User: A tryptophan on a helix marks one part of a site on a Pseudomonas type III effector. How does this antibody Fv meet it?
Target: MPIDSSRYLNASTQNFHSYANKYQDIAPTSQSTTGSWTSHPSGSSYAAKDYPKLPNTKERDLDAELHLAGWATTPRTRTATVTNVKKPEDLNIAKTPNTITKFVVTRDGQMAIANISKDVAPKMISHPATAELGVGAGQSNNIVSAGYLKQTMTGRTHLSNTSGHYLPTKENMRPAQDYLEKIGVKSTKSQLGVF
Starting Fv: VH: QVQLQQSGPRLVRPSQTLSLTCAISGDSVSNYLASWSWIRQSPSRGLEWLGRTDPDNPRDNEYAVSVKSRITVNPDTSRNQFTLQLNSVTPEDTALYYCARQSLDESEPDFYYWGQGTLVTVSS VL: QSALTQPASVSGSPGQSITISCTGTSSVVGYLIPLTWYQQHPDKAPKVLLYYVSLRPSGVSSRFSGSKSGNTASLTISGLQAEDQADYHCSSLDSSRLRVFGGGTKLTVL

Reply: Every structure here is a model and every binding outcome a prediction, with nothing measured. Numbering runs sequentially along each chain; binder residues are labelled heavy or light, and the rest are the target's.

That tryptophan, W71, lies against light Y31, light I33 and light P34 of CDR-L1. Much of the remaining site is rich in lysine: K102 pairs with heavy E106, K118 with heavy D54, and K150 with heavy D56. Each mutant is built on the best design so far, the incumbent, and compared with it.

User: What does heavy E106N + light I33F do?

Reply: It comes out behind in the prediction. Heavy E106, in CDR-H3, forms a salt bridge with K102 and hydrogen bonds to H127, S163 and H165, while light I33 rests on L68 and W71. The mutant has no reliable pose, so lost charge and added bulk both remain possible causes.

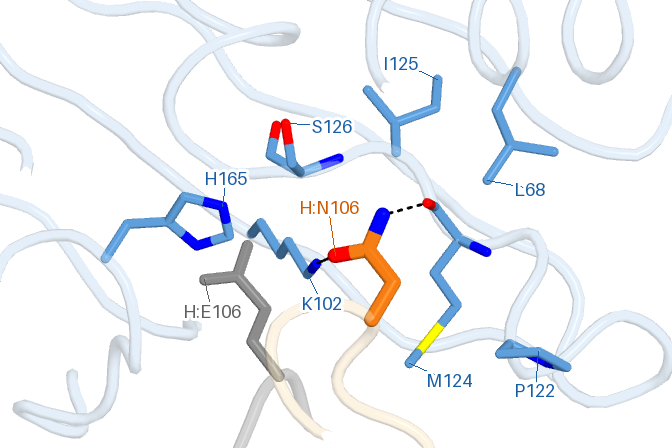
Heavy E106N, old side chain gray and new orange, with target residues including K102 and H165 in blue. The close-ups each come from a single predicted structure, whose polar contacts are dashed; the discussion ignores those that don't recur across predictions.

User: And heavy S28I + heavy E106A?

Reply: This is expected to be a weaker binder. Heavy S28, in CDR-H1, has no stable contact to lose, whereas alanine removes the carboxylate facing K102. That seems the likelier cost, though the substitutions are not separated and the pose is uncertain.

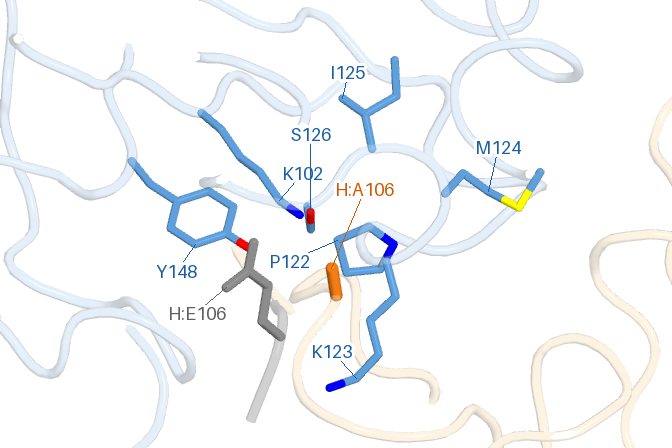
Heavy E106A laid onto the incumbent's pose, near target K102, K123 and Y148.

User: What about light G30E?

Reply: Predicted affinity rises. This CDR-L1 position keeps its backbone hydrogen bond to W71, and the new side chain forms a salt bridge with R76. The added charge pair apparently outweighs contacts lost between heavy E106 and H127 and between light I33 and L68. Light G30E is carried forward.

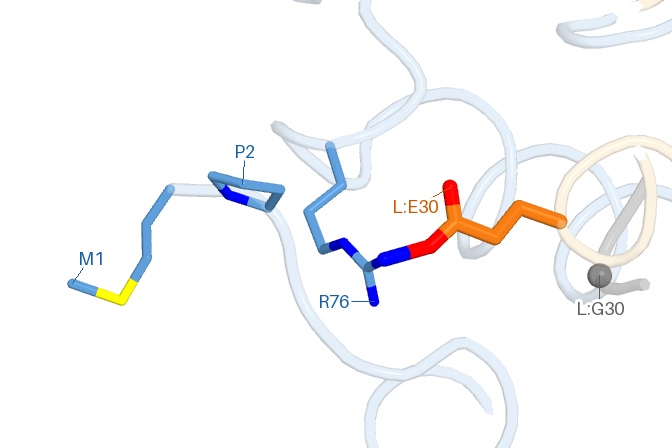
Light G30E with target M1, P2 and R76.

User: How does heavy D56Y + heavy E106Y fare?

Reply: The calculation strongly disfavors it. These acids pair with K150 and K102, respectively, and both become bulky, neutral rings. No dependable pose emerges, but leaving the lysines without their partners is a plausible cause.

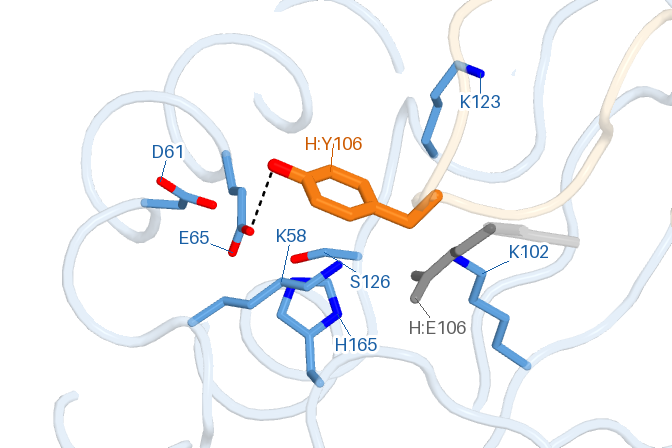
Heavy E106Y with target K102, K123 and H165.

User: Does heavy L104Q change anything?

Reply: Predicted binding stays about level, so the incumbent remains. In CDR-H3, glutamine lies against I100, K118 and P122 just as leucine does. It adds a hydrogen bond to the K118 backbone, and its own backbone bonds to Y148. Those gains may only repay the cost of taking a polar amide out of water.

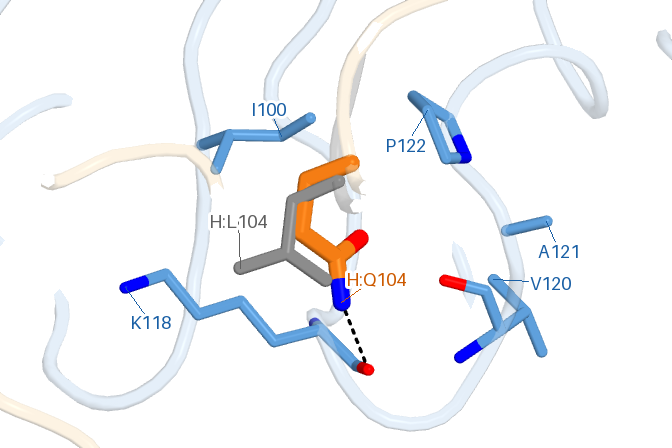
Heavy L104Q with target I100, K118 and P122.

User: What of heavy D54N + heavy E106D?

Reply: The prediction is roughly a tie, and the incumbent stands. In CDR-H2, heavy N54 gives up the K118 salt bridge and only grazes N98 and K118. Heavy D106 still reaches K102 and hydrogen bonds to H127 and H165, suggesting that a shorter acid can serve this polar pocket.

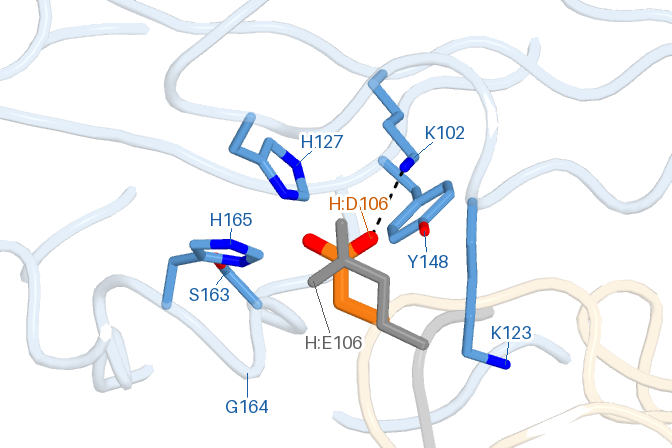
Heavy E106D with target K102, H127 and H165.

User: And light Y31W?

Reply: Expected affinity hardly moves, and the substitution is not kept. Either ring covers W71 and T77, although tryptophan loses tyrosine's hydrogen bond to the T77 backbone. Heavy E106 regains H127 while heavy R52 loses N98, so the changes may offset one another.

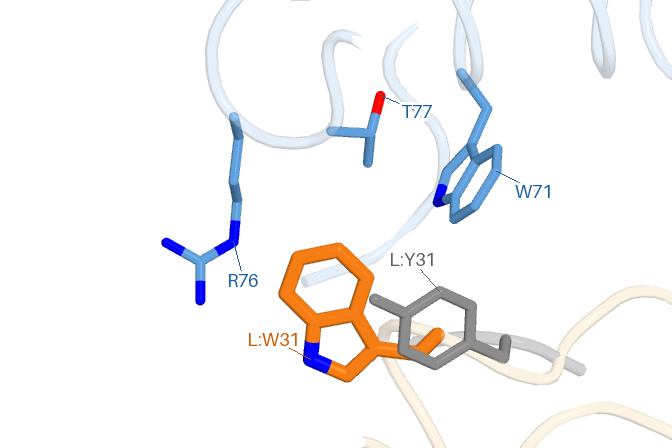
Light Y31W with target W71, R76 and T77, the old binder laid onto the new pose.

User: What happens with heavy R52F + heavy L104Q?

Reply: Predicted affinity falls sharply. Heavy R52, in CDR-H2, hydrogen bonds to N98 and pairs with D119, and a phenylalanine side chain can do neither. The mutant cannot be placed reliably, but since heavy L104Q alone is neutral, suspicion falls on losing the arginine.

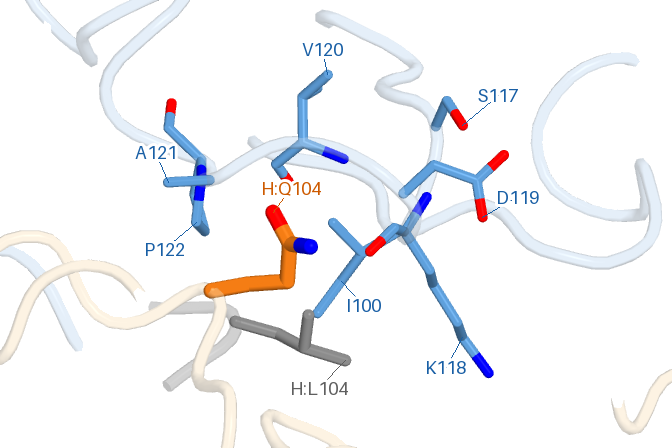
Heavy L104Q laid onto the incumbent's pose, near target I100, K118 and P122.

User: How about heavy L33D?

Reply: It comes out far behind in the prediction. This CDR-H1 leucine sits against the ring of Y148. There is no trustworthy pose for the mutant, but a short, charged side chain is probably a poor replacement for that hydrophobic contact, even with lysines elsewhere in the site.

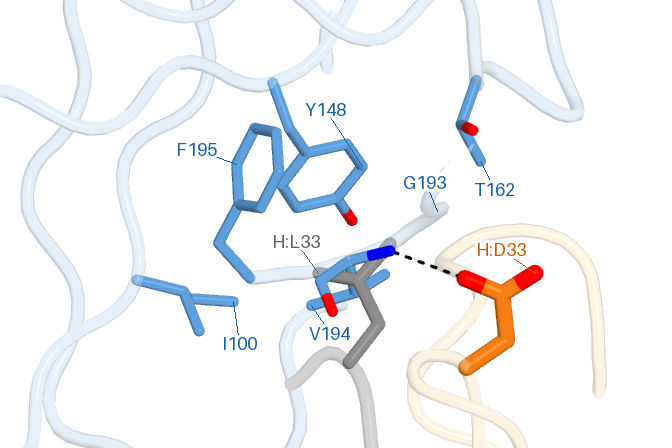
Heavy L33D with target I100, Y148 and T162.

User: And light P34Y?

Reply: A much weaker binder is expected. The compact proline tucks against W71. Tyrosine may crowd that spot or reshape CDR-L1, though the modelled complex is too uncertain to say.

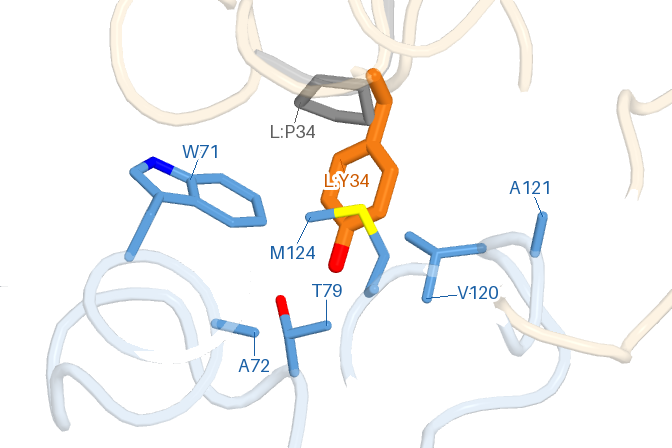
Light P34Y laid onto the incumbent's pose, near target W71, V120 and M124.

User: What does heavy E106D + light P34V give?

Reply: The pair is predicted to boost binding, and both join the incumbent. Heavy D106 keeps the links to K102, G164 and H165, adding hydrogen bonds to H127 and, through its backbone, Y148. Light V34 meets M124 where proline meets W71. The pose shifts, bringing light I33 back to L68 and heavy Y32 to S160. A small hydrophobic residue may fit where tyrosine does not, but neither substitution is tested alone.

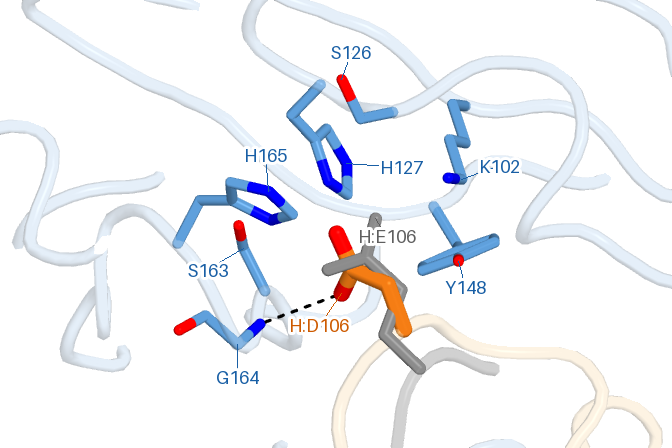
Heavy E106D with target K102, H127, Y148 and H165.

User: What about heavy L104E + light Y51K?

Reply: This mutant is heavily disfavored by the calculation. Heavy E104 keeps I100 and K118 but loses P122 as the pose moves. Light Y51, a framework residue, leans on K123, and lysine there sets one positive charge beside another. That repulsion, an acid against nonpolar I100, or both could be responsible.

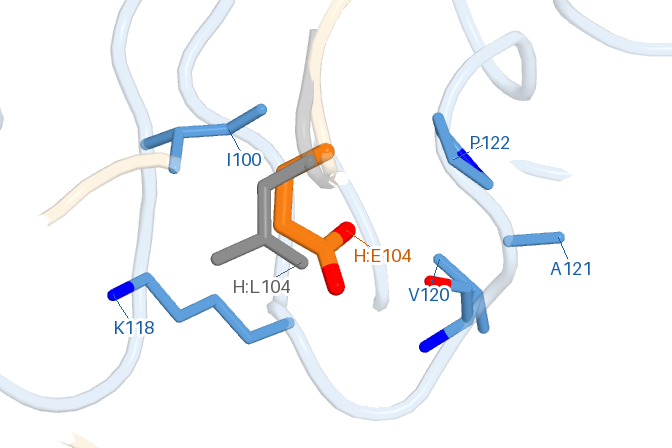
Heavy L104E with target I100, K118 and P122.

User: And heavy D54N + heavy Q102R?

Reply: It comes out ahead in the prediction and becomes the incumbent. Heavy Q102, in CDR-H3, only brushes A121, whereas the longer arginine hydrogen bonds to the K118 backbone. Heavy N54 trades the K118 salt bridge for a hydrogen bond to N98. In the shifted pose, the backbones of heavy Y32 and heavy S103 bond to K118 and K123, respectively, though light V34 leaves M124 and light Y51 leaves K123. A closer hold on this target loop may explain the pair's gain.

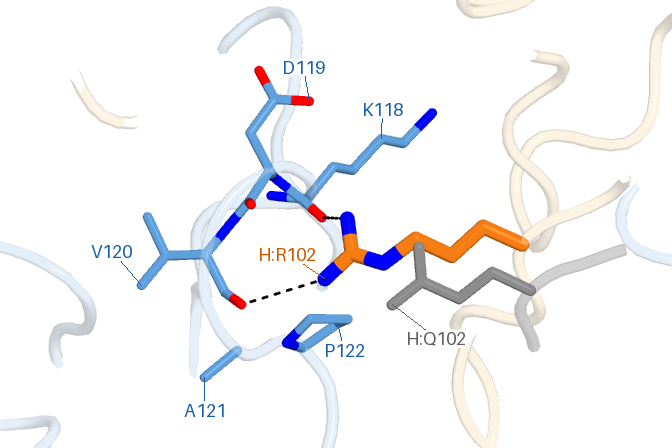
Heavy Q102R with the target loop from K118 to P122.

User: How does heavy D60G + light S54A do?

Reply: It is predicted to diminish binding. Heavy D60 loses only a glancing touch on N98, and light A54 gains contact with Y8, so the local changes explain little. Glycine might loosen CDR-H2; farther off, heavy N31 loses G193 and heavy Y32 moves away from H158.

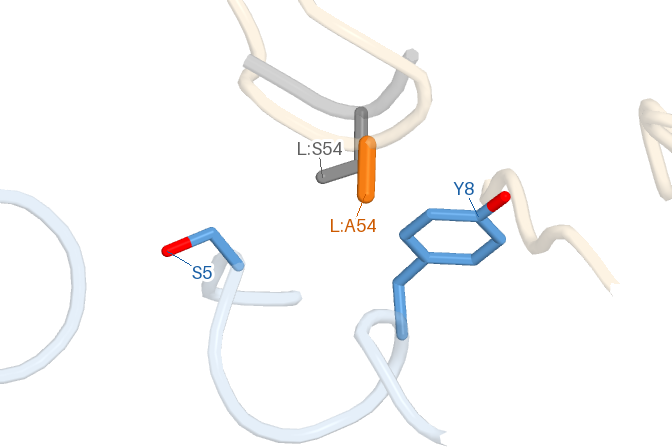
Light S54A with target S5 and Y8.

User: What of heavy D56H + light Y52I?

Reply: Predicted affinity falls. Heavy D56 now pairs with both K118 and K150, while histidine scarcely reaches K150. In CDR-L2, light Y52 covers A121, K123 and M124 and bonds to the K123 backbone; isoleucine touches L68, K123 and M124 without that bond. The pose shifts too, and either loss could matter.

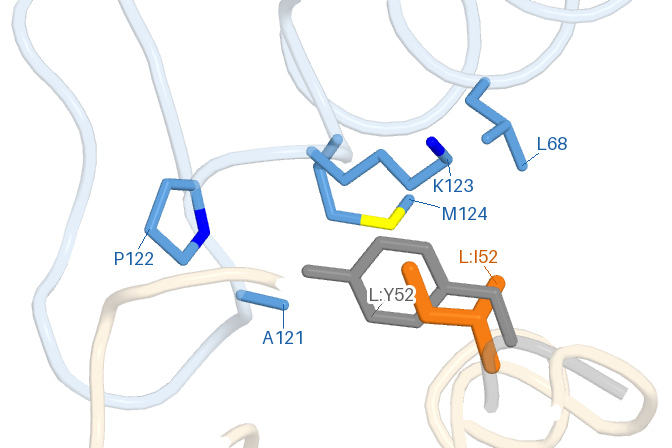
Light Y52I with target L68, K123 and M124.

User: And heavy L33I + heavy D105E?

Reply: The calculation disfavors it. Heavy I33 keeps Y148 but exchanges I100 and G193 for T162 and L192. Heavy E105 gains hydrogen bonds to Y148 and the G164 backbone, losing aspartate's contact with T162 and its backbone bond to K123. Even these conservative substitutions shift the pose, and the loss of CDR-H1 contacts with G193 and H158 may be the price.

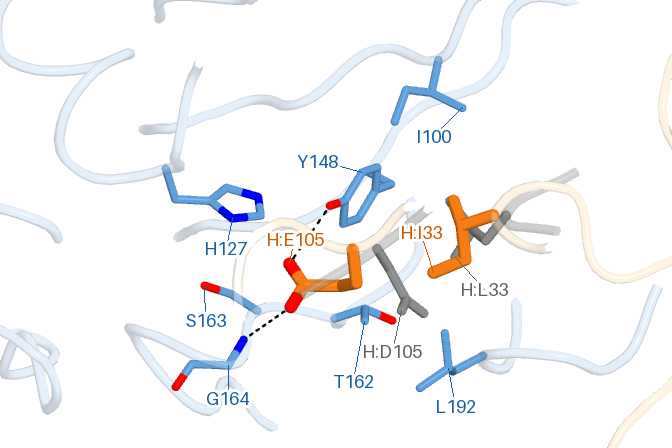
Heavy L33I + heavy D105E with target I100, Y148, T162 and G164.

User: What does light I33F + light Y52D do?

Reply: It is expected to bind more weakly. Light F33 keeps L68 and W71 and reaches Y8 and H67 in place of M124. Light D52 only skims the surface that tyrosine covers and lacks its bond to the K123 backbone. The pose moves, and the new ring apparently does not make up for the lost one.

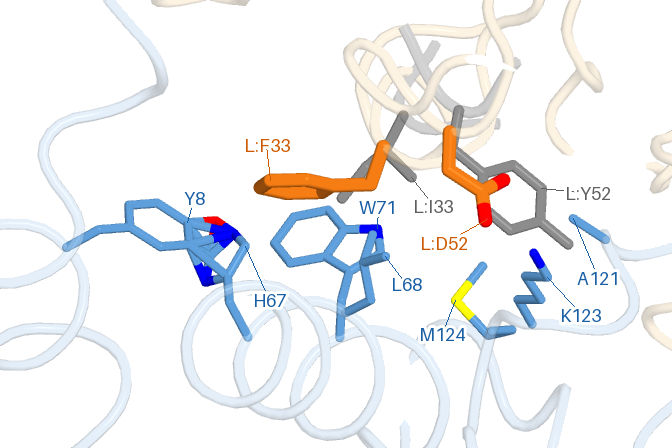
Light I33F + light Y52D with target L68, W71, K123 and M124.

User: Which design is best overall?

Reply: The one carrying heavy D54N + heavy Q102R + heavy E106D + light G30E + light P34V. It comes out far ahead of the start in the prediction, with a confidently modelled interface.
Final Fv: VH: QVQLQQSGPRLVRPSQTLSLTCAISGDSVSNYLASWSWIRQSPSRGLEWLGRTNPDNPRDNEYAVSVKSRITVNPDTSRNQFTLQLNSVTPEDTALYYCARRSLDDSEPDFYYWGQGTLVTVSS VL: QSALTQPASVSGSPGQSITISCTGTSSVVEYLIVLTWYQQHPDKAPKVLLYYVSLRPSGVSSRFSGSKSGNTASLTISGLQAEDQADYHCSSLDSSRLRVFGGGTKLTVL

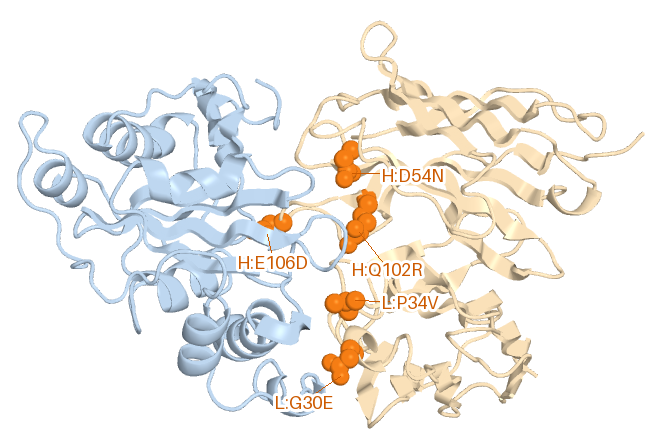
The whole final complex, target pale blue and binder pale orange, with side chains that differ from the start as orange spheres.

User: So what does this target want from a binder?

Reply: The predictions favor charges with specific partners: an acid at heavy 106 for K102 and its neighboring histidines, aspartate at heavy 56 for K118 and K150, and arginine at heavy 52 for D119. Glutamate at light 30 helps when introduced, although its R76 bridge is not among the final contacts. Heavy R102 and heavy N54 are favored together, bonding to the K118 backbone and N98.

Around these, the predictions favor fitted hydrophobic contacts: leucine at heavy 33 on Y148, leucine or neutral glutamine at heavy 104 by P122, and tyrosine at light 52 over K123 and M124. W71 suits an aromatic ring at light 31, isoleucine at light 33 and a compact residue at light 34.

They argue against an acid at heavy 33 and a large ring at light 34. On the evidence of paired substitutions, they also discourage an acid at heavy 104, lysine at light 51 beside K123, and removing the charge from heavy 52, 56 or 106.